# An antibody at a tryptophan-bearing site on a PC4-like protein

Let's begin with a tryptophan. It lay on a strand of our target, a transcriptional coactivator p15 (PC4) C-terminal domain-containing protein from Rhodobacterales, in a site that also included an acidic turn and the N-terminal tail. The binder was an antibody Fv.

The target sequence: MTHQPIHKIRLGLITATIWDNDGFYSVDLSRSYRDKDGNWQNTATFSQADLLNIAKCAERAEIWISRKTHAAQ

The starting design: VH: QVQLQQPGAEVVKPGASVRLSCKASGYTFTSNRMNWVKQRPGQGLEWIGNIRPSSGKTNHNEKFKSKATLTADTSSSTAYMQLSSLTSDDSAVYYCARLEGHDNYFDYWGQGTTLTVSS VL: DVQMTQSPASLSVSVGETVTITCRASENVYKFLAWYQQKQGKSPQLLVYAISKLEAGVPSRFSGSGSGTQYSLKINSLQSEDFGSYYCQHSSWRSATFGSGTKLEIK

Computed backbone of the complex, before any changes:
């Protein structure tokens, strides 16, 4: 029974992945790229060009989590 | 700072039950699940189950579902595992271990209780 | 449930050598893969979490890697204190599975 993401938010190559760890929410921010074998990989290293997408993904993730926790009350 | 305190040894007779304890300190006991792990002499690690102390909800490895009963006492910050119908196969070291809440690994371990089931 | 197939079961190597221990999961475990070291008579200790993140105080000669179902722990330039048993683990709040372990013996 593999632990899976509860939600993902994607802007271009930036993804915010949301986890529900027994009622505690956490978020991974990553950038997708293709390696030289053509396989998709992820990194947590970002350039200046990524920063606005990261900020927007983080904002949307916070809103999504807020709505989830508000609805559960 | 975080400490999980377990008795060093327990000796019991076959067919009896035993309740092993794991006293937590240095963090908010109800914020993390507590896991239990079995290790027979010279053998690997086997996950038994866990408990959420705030709700008492449990998960078990199917192998141990009828053998182990997990409880928690939030007033004393202590997790318990009761093992029933003991046999020599239950002779092992039993660890408690705290589940880290973001990346889901066992960040703190007790020193283990050596259970000997002797006839 | 996730099964973890760990290899090798044992390994005898000299100080200064490089060792790789592998772990294969029966399905994708995402980031939820950890490695533990256990010295004889002691509790397991965390080495690596989230595939590749080193626990504080763990020497940089240890590294974790992998994705999907294939994961590795690498130990560069082995030291005498590195002998013991090593376990991979997948875990979540619902369940956990350990690999069968690798006993590392230093010659």
């Amino acid at each position: 029974m593999t632990h899976q993401p509860i939600h993902k938010i994607r802007l271009g190559l930036i993804t915010a992945t949301i986890w529900d760890n027994d009622g505690f929410y956490s978020v991974d921010l990553s950038r997708s790229y293709r390696d030289k074998d053509g396989n998709w990989q992820n990194t947590a290293t970002f350039s200046q060009a990524d920063l606005l997408n990261i900020a927007k993904c983080a904002e949307r993730a916070e809103i999504w989590i807020s709505r989830k926790t508000h609805a559960a009350q | 700072q975080v400490q999980l305190q377990q008795p060093g040894a327990e000796v019991v007779k076959p067919g009896a039950s035993v309740r092993l304890s794991c006293k937590a300190s240095g963090y908010t006991f109800t914020s993390n699940r507590m896991n239990w792990v079995k290790q027979r002499p010279g053998q690997g690690l086997e996950w038994i189950g866990n408990i959420r102390p705030s709700s008492g909800k449990t998960n078990h490895n199917e192998k141990f579902k009828s053998k182990a009963t997990l409880t928690a006492d939030t007033s004393s910050s202590t997790a318990y595992m009761q093992l029933s119908s003991l046999t020599s196969d239950d002779s092992a070291v039993y660890y408690c271990a705290r589940l880290e809440g973001h990346d889901n690994y066992f960040d703190y371990w007790g020193q283990g209780t050596t259970l000997t089931v002797s006839s | 449930d996730v099964q973890m197939t760990q290899s090798p079961a044992s390994l005898s190597v000299s100080v200064g050598e490089t060792v790789t221990i592998t772990c294969r999961a029966s399905e994708n475990v995402y980031k939820f893969l950890a490695w533990y070291q256990q010295k004889q008579g002691k509790s397991p200790q965390l080495l690596v979490y989230a595939i590749s993140k080193l626990e504080a105080g763990v020497p940089s000669r240890f590294s974790g890697s992998g994705s999907g179902t294939q994961y590795s722990l690498k130990i560069n330039s082995l030291q005498s204190e590195d002998f013991g048993s090593y376990y991979c683990q997948h875990s979540s709040w619902r369940s956990a599975t350990f690999g069968s372990g690798t006993k590392l013996e230093i010659k």

Residues are numbered sequentially along each chain, without an antibody numbering scheme, and binder residues are labelled heavy-chain or light-chain. Every structure and outcome you'll meet was computed, and none was measured in a laboratory.

At the start, the light chain covered that tryptophan, Trp19, along with the tail from Thr2 to Pro5. The heavy chain met the target's Asn21 and Asp22 at the turn, and Ser26 on the following strand.

## Light-chain Y30D and F32I

We start in CDR-L1, where light-chain Tyr30 lay against the target's Thr2, Gln4, Pro5 and Trp19, and light-chain Phe32 against His3 and Trp19. The predicted affinity with Y30D and F32I trailed far behind that of the starting design, which stayed in place. No reliable pose emerged. Removing both rings, and putting a charge beside the indole, plausibly spoiled a hydrophobic patch.

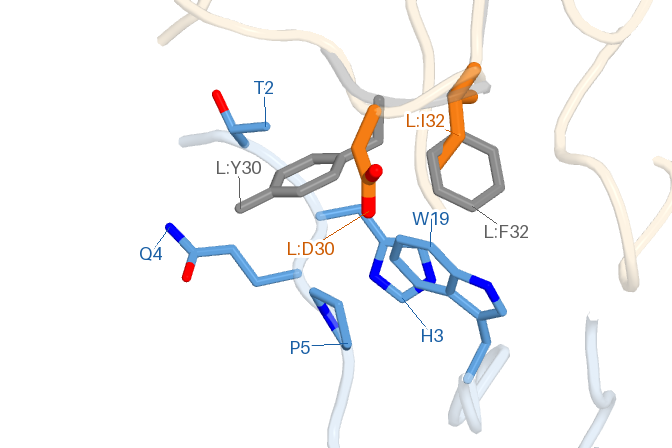
Light-chain Y30D and F32I, laid onto the earlier pose near Thr2, His3, Gln4, Pro5 and Trp19, with old side chains gray, new ones orange and target residues blue. Each close-up shows one of several predicted models, with close polar atoms joined by dashes; the text counts only contacts that most of the models share.

## Heavy-chain N104Q and light-chain S92P

Heavy-chain Asn104, in CDR-H3, hydrogen-bonded to the target's Asn21, while light-chain Ser92, in CDR-L3, rested on His3. Together, N104Q and S92P strengthened predicted binding, and this variant became the best design so far.

The glutamine packed against Asn21 without the hydrogen bond, the proline stayed on His3, and light-chain Tyr30 gained a hydrogen bond to Gln4. A less polar surface may have suited the histidine ring, but we can't divide the credit.

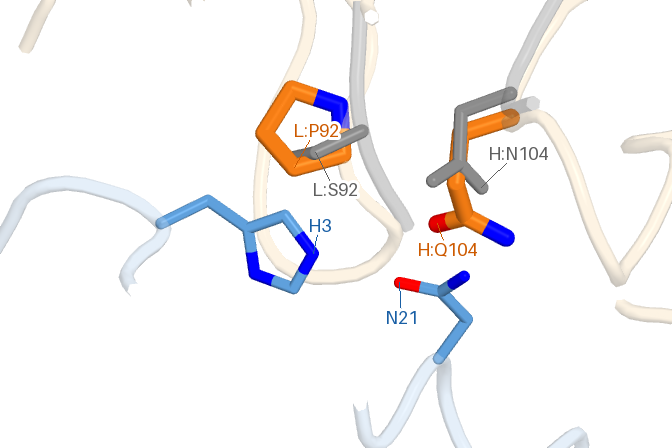
Heavy-chain N104Q and light-chain S92P beside the target's Asn21 and His3.

## Heavy-chain R33F and light-chain Y30I

Heavy-chain Arg33, in CDR-H1, formed a salt bridge with the target's Asp22. Light-chain Tyr30 now touched Gln4, Pro5 and Trp19. By the prediction, R33F with Y30I probably impaired binding, and both were set aside.

The isoleucine kept only Trp19. The phenylalanine lay against Asp22 but could not pair with its charge, and heavy-chain Lys57 formed a salt bridge there instead. Either substitution could have carried the cost.

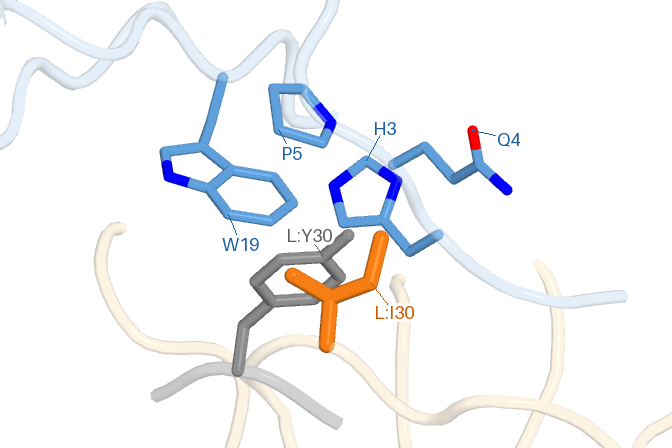
Light-chain Y30I near the target's His3, Gln4, Pro5 and Trp19.

## Heavy-chain R33L and light-chain R94V

Here the heavy-chain arginine on Asp22 was replaced along with light-chain Arg94, which only grazed the target's Met1 and His3. The pair strongly disfavored binding in the model and was dropped. Without a dependable pose we can only infer, but leucine had no charge to offer the aspartate.

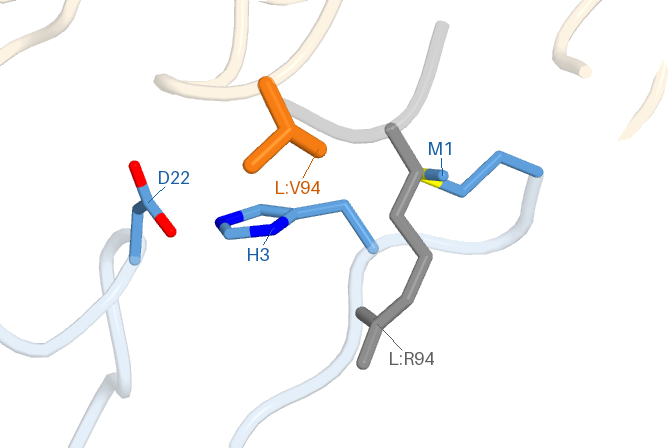
Light-chain R94V near the target's Met1, His3 and Asp22.

## Heavy-chain R33K and G101Y

What about lysine in place of heavy-chain Arg33, opposite Asp22? Its companion substitution fell on heavy-chain Gly101, in CDR-H3, which by now just brushed the target's Asn21 and Phe24. When both were introduced, the predicted complex was much weaker, and neither was kept.

The binder could not be placed with confidence. Lysine may have failed to mimic arginine's broad, flat head, or tyrosine may have crowded the loop.

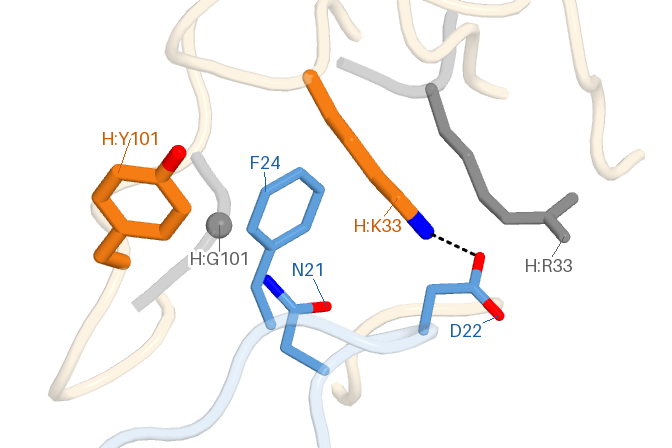
Heavy-chain R33K and G101Y near the target's Asn21, Asp22 and Phe24.

## Heavy-chain S31T and R52Y

Heavy-chain Arg52, in CDR-H2, held the target's Asp22 by both a salt bridge and a hydrogen bond to its backbone. Heavy-chain Ser31 scarcely reached Phe24. S31T with R52Y appeared, computationally, to impair binding severely, and was discarded. There was no convincing pose, perhaps because tyrosine could not reproduce that combined grip.

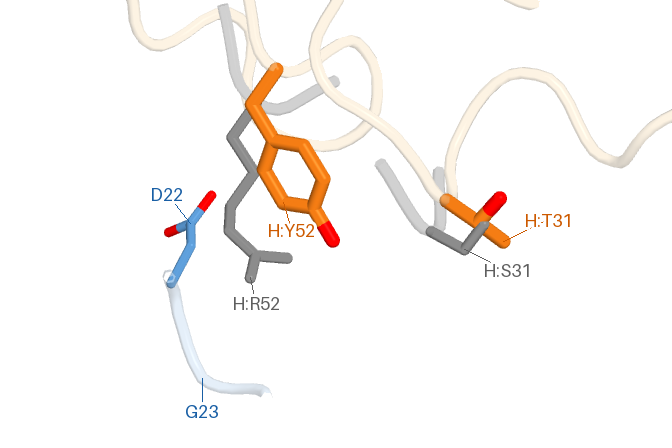
Heavy-chain S31T and R52Y with the target's Asp22 and Gly23.

## Light-chain V29I and W93Y

Light-chain Val29 had no steady contact with the target, whereas light-chain Trp93 lay across Asn21 and Asp22. The predicted affinity conferred by V29I and W93Y fell below that of the best design so far, which we retained.

The isoleucine skimmed Thr2, and the tyrosine reached His3 as well as the turn. Light-chain Tyr30 lost its hydrogen bond to Gln4. The smaller ring may have covered the turn less well, though the contacts don't settle it.

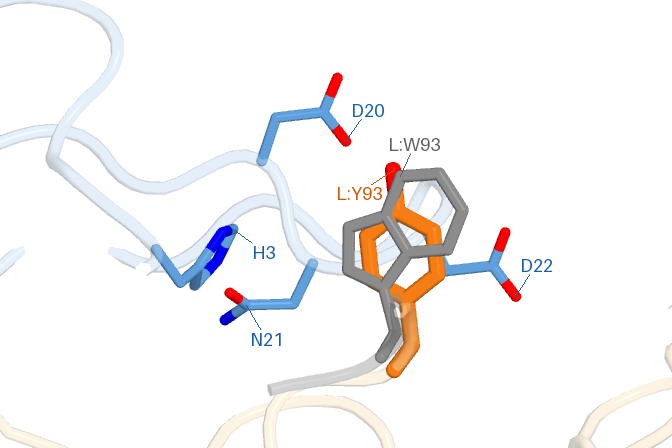
Light-chain W93Y beside the target's His3, Asp20, Asn21 and Asp22.

## Heavy-chain R52Y and Q104H

Heavy-chain Arg52, on the target's Asp22, again became tyrosine, this time while heavy-chain Gln104, on Asn21, became histidine. These substitutions greatly weakened predicted binding and went no further. Again no pose was trustworthy. The recurring R52Y made the lost salt bridge a natural suspect, without clearing the histidine.

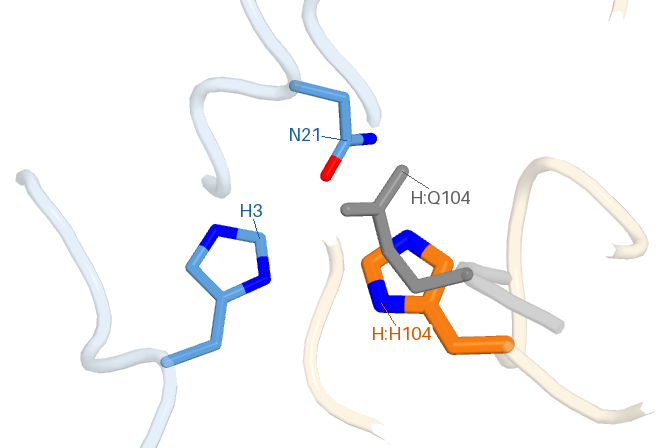
Heavy-chain Q104H near the target's His3 and Asn21.

## Heavy-chain R52V and light-chain W93S

Both old residues sat on the target's turn, heavy-chain Arg52 at Asp22 and light-chain Trp93 at Asn21 and Asp22. According to the model, R52V with W93S probably impaired binding badly, so we left them behind. No credible pose remained. Two short side chains presumably stripped the turn of a charged partner and an aromatic cover at once.

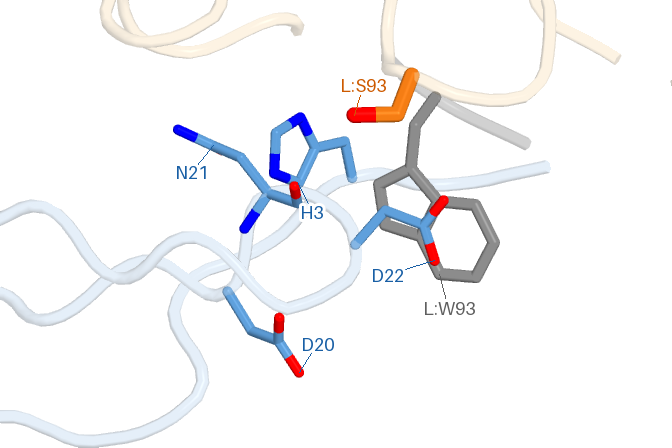
Light-chain W93S near the target's His3, Asp20, Asn21 and Asp22.

## Heavy-chain Q104F and light-chain W93Y

Heavy-chain Gln104 and light-chain Trp93 both pressed on the target's Asn21, and the tryptophan on Asp22 too. Q104F and W93Y disfavored predicted binding and were not adopted.

Both new rings kept the old contacts and added His3. Meanwhile, light-chain Tyr30 lost its hydrogen bond to Gln4, and light-chain Lys31 stopped packing on Asp28. Notice that touching more residues locally was no guarantee, possibly because the neighbors had to shift.

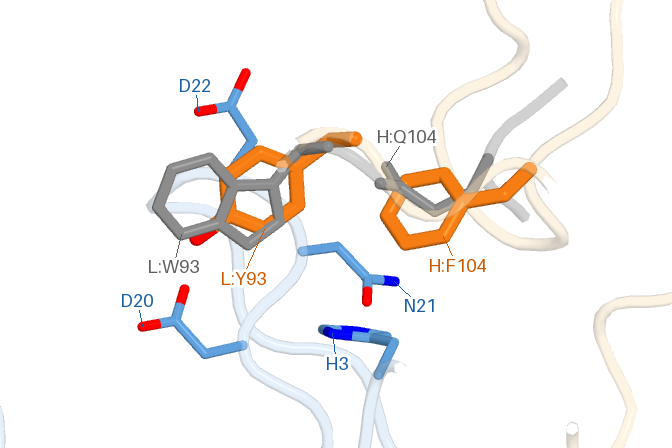
Heavy-chain Q104F and light-chain W93Y around the target's His3, Asp20, Asn21 and Asp22.

## Heavy-chain S31H and light-chain Y30P

Heavy-chain Ser31 was at the fringe, near the target's Phe24, while light-chain Tyr30 spanned Gln4, Pro5 and Trp19. With S31H and Y30P introduced, the modelled complex was far weaker, and the variant was dropped.

The histidine still only grazed Phe24, and the proline kept Trp19 alone. Isoleucine had kept just that contact earlier, with a milder decline, so contacts don't explain the size of this one. Proline may have strained CDR-L1.

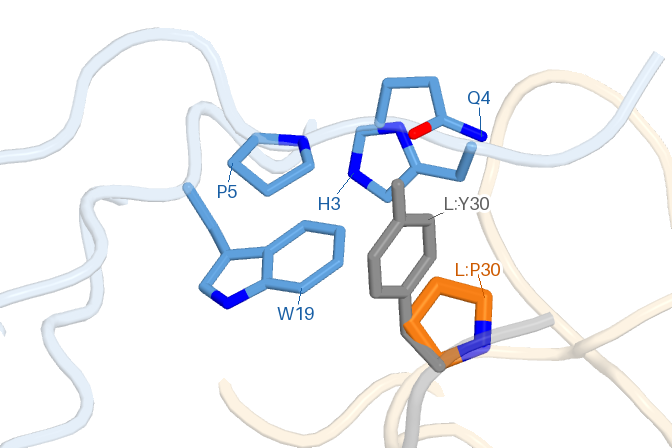
Light-chain Y30P near the target's His3, Gln4, Pro5 and Trp19.

## Heavy-chain S31T and light-chain F32R

Heavy-chain Ser31, barely within reach of the target's Phe24, changed alongside light-chain Phe32, which nestled against His3 and Trp19. The pair appeared to impair predicted binding sharply and was not kept. The pose became uncertain. A charged arginine was probably a poor fit between those rings, although S31T had also featured in an earlier steep decline.

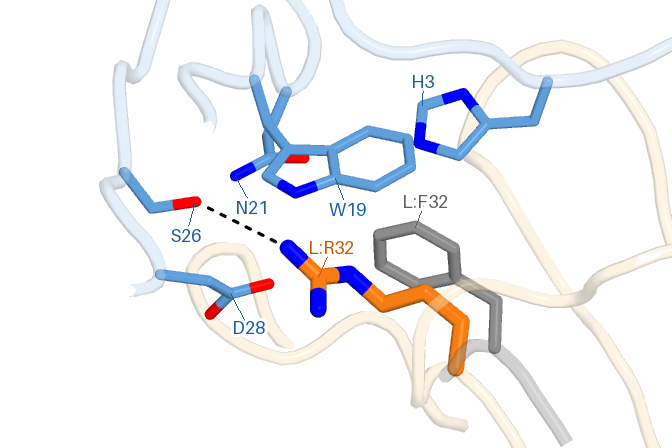
Light-chain F32R near the target's His3, Trp19, Asn21, Ser26 and Asp28.

## Light-chain P92V and R94K

Light-chain Pro92 rested on the target's His3, and light-chain Arg94 lightly touched Met1 and His3. The predicted affinity with P92V and R94K roughly equalled that of the best design so far, which kept its place.

Valine stayed on His3, lysine settled against Met1, and light-chain Tyr30 lost its hydrogen bond to Gln4. That suggested that neither this bond nor proline's ring was essential.

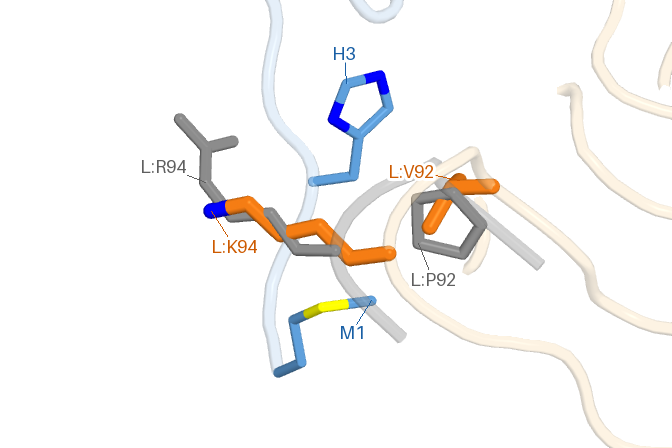
Light-chain P92V and R94K beside the target's Met1 and His3.

## Light-chain Y30N and K31I

Light-chain Tyr30 covered the target's Gln4, Pro5 and Trp19, and its neighbor Lys31 formed a salt bridge with Asp28. Y30N and K31I weakened computed binding considerably, and neither went forward. No firm pose was found. The likely trouble was a reversal of chemistry, with a polar group facing the indole and a greasy one facing the carboxylate.

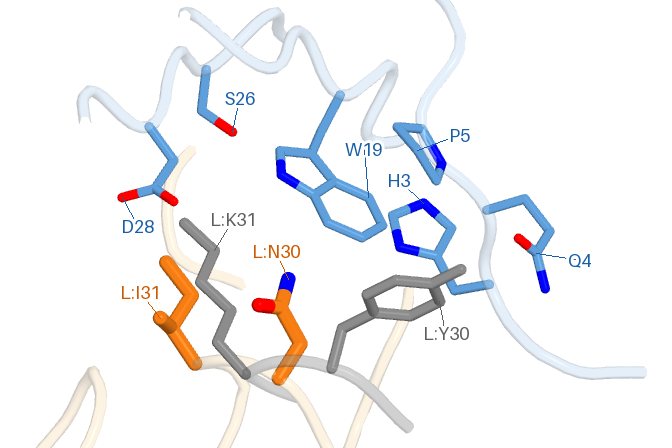
Light-chain Y30N and K31I near the target's Gln4, Pro5, Trp19 and Asp28.

## Light-chain Y30I and P92L

Take light-chain Tyr30 again, on the target's Gln4, Pro5 and Trp19, now with light-chain Pro92, on His3. By the prediction, Y30I with P92L probably improved binding, and this became the best design so far.

The isoleucine packed on Thr2 and Trp19, and the leucine on His3. Light-chain Trp93 also reached His3, and heavy-chain His102 gained a hydrogen bond to Ser26. Heavy-chain Arg33 and light-chain Lys31 lost packing against their aspartates but kept their salt bridges.

The aliphatic pair may have seated the tail better. Recall that Y30I had fared worse alongside heavy-chain R33F, which hints that the lost arginine was the problem there.

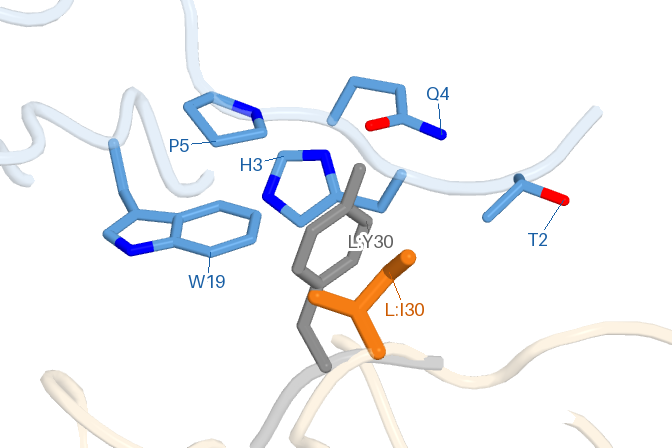
Light-chain Y30I beside the target's Thr2, His3, Gln4, Pro5 and Trp19.

## Heavy-chain R33S and light-chain N28Q

In this new background, heavy-chain Arg33 still paired with the target's Asp22, and light-chain Asn28 hardly touched Thr2. R33S with N28Q strongly disfavored predicted binding and was set aside.

The serine made no steady contact. The glutamine gained a backbone hydrogen bond with Thr2, and the bond from heavy-chain His102 to Ser26 switched to a backbone one. These evidently did not offset what was lost, most likely the salt bridge.

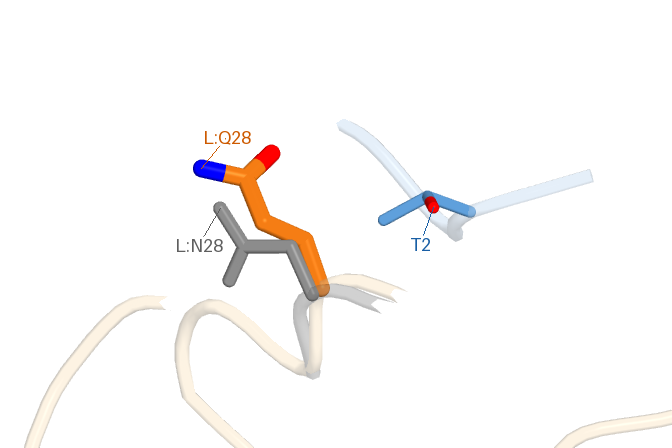
Light-chain N28Q beside the target's Thr2.

## Heavy-chain S31R and Q104P

Heavy-chain Ser31 now had no lasting contact with the target, while heavy-chain Gln104 still leaned on Asn21. When S31R and Q104P were introduced, the predicted complex was much weaker, and they were dropped. The model offered no reliable pose. Proline may have distorted CDR-H3, but every variant altering Ser31 fell steeply, so that position could matter in ways its contacts didn't reveal.

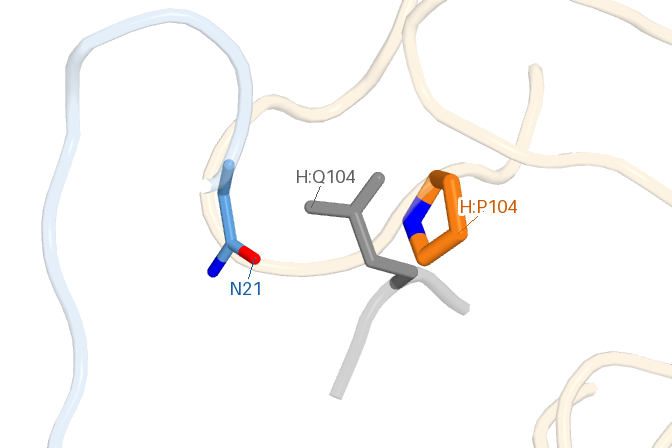
Heavy-chain Q104P near the target's Asn21.

## What this target wants from a binder

The overall best design carried heavy-chain N104Q with light-chain Y30I and S92L, the last reached by way of proline. It was predicted to bind far better than the start, with moderate confidence in its interface.

The final design: VH: QVQLQQPGAEVVKPGASVRLSCKASGYTFTSNRMNWVKQRPGQGLEWIGNIRPSSGKTNHNEKFKSKATLTADTSSSTAYMQLSSLTSDDSAVYYCARLEGHDQYFDYWGQGTTLTVSS VL: DVQMTQSPASLSVSVGETVTITCRASENVIKFLAWYQQKQGKSPQLLVYAISKLEAGVPSRFSGSGSGTQYSLKINSLQSEDFGSYYCQHSLWRSATFGSGTKLEIK

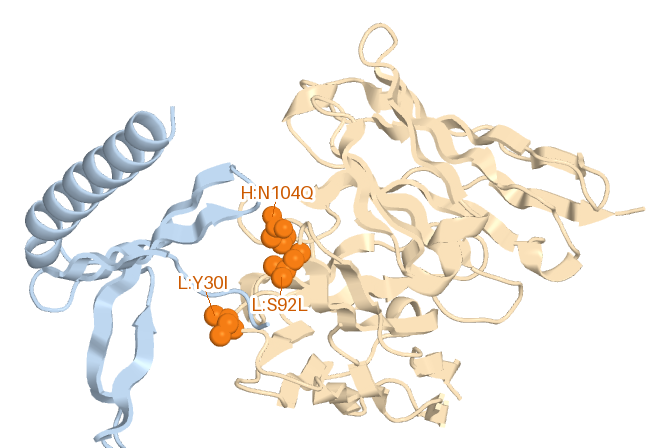
The whole final complex, with the target pale blue, the binder pale orange and side chains that differ from the start as orange spheres.

So what should you take away, remembering that substitutions always came in pairs? The predictions favored positive partners for the target's aspartates: heavy-chain Arg33 and Arg52 at Asp22, and light-chain Lys31 at Asp28. Every variant that replaced one of them fared worse, even with lysine standing in for Arg33.

Around the target's Trp19 and His3, they favored hydrophobic side chains, namely light-chain Ile30, Phe32 and Leu92, with light-chain Trp93 extending over the turn. Heavy-chain Gln104 packed against Asn21, which also took hydrogen bonds from the backbone of heavy-chain Gly101 and His102. That histidine bonded to Ser26, and light-chain Glu27 to Thr2. Heavy-chain Asp103 remained close to the like-charged Asp28, a possible liability that went untested.

The predictions argued against aspartate, asparagine or proline at light-chain position 30, against replacing light-chain Phe32 or Trp93, and against rings at heavy-chain position 104. They also counselled caution with heavy-chain Ser31 and Gly101. What they favored overall was a snug nonpolar surface over the tryptophan and tail, with the salt bridges beside it left intact.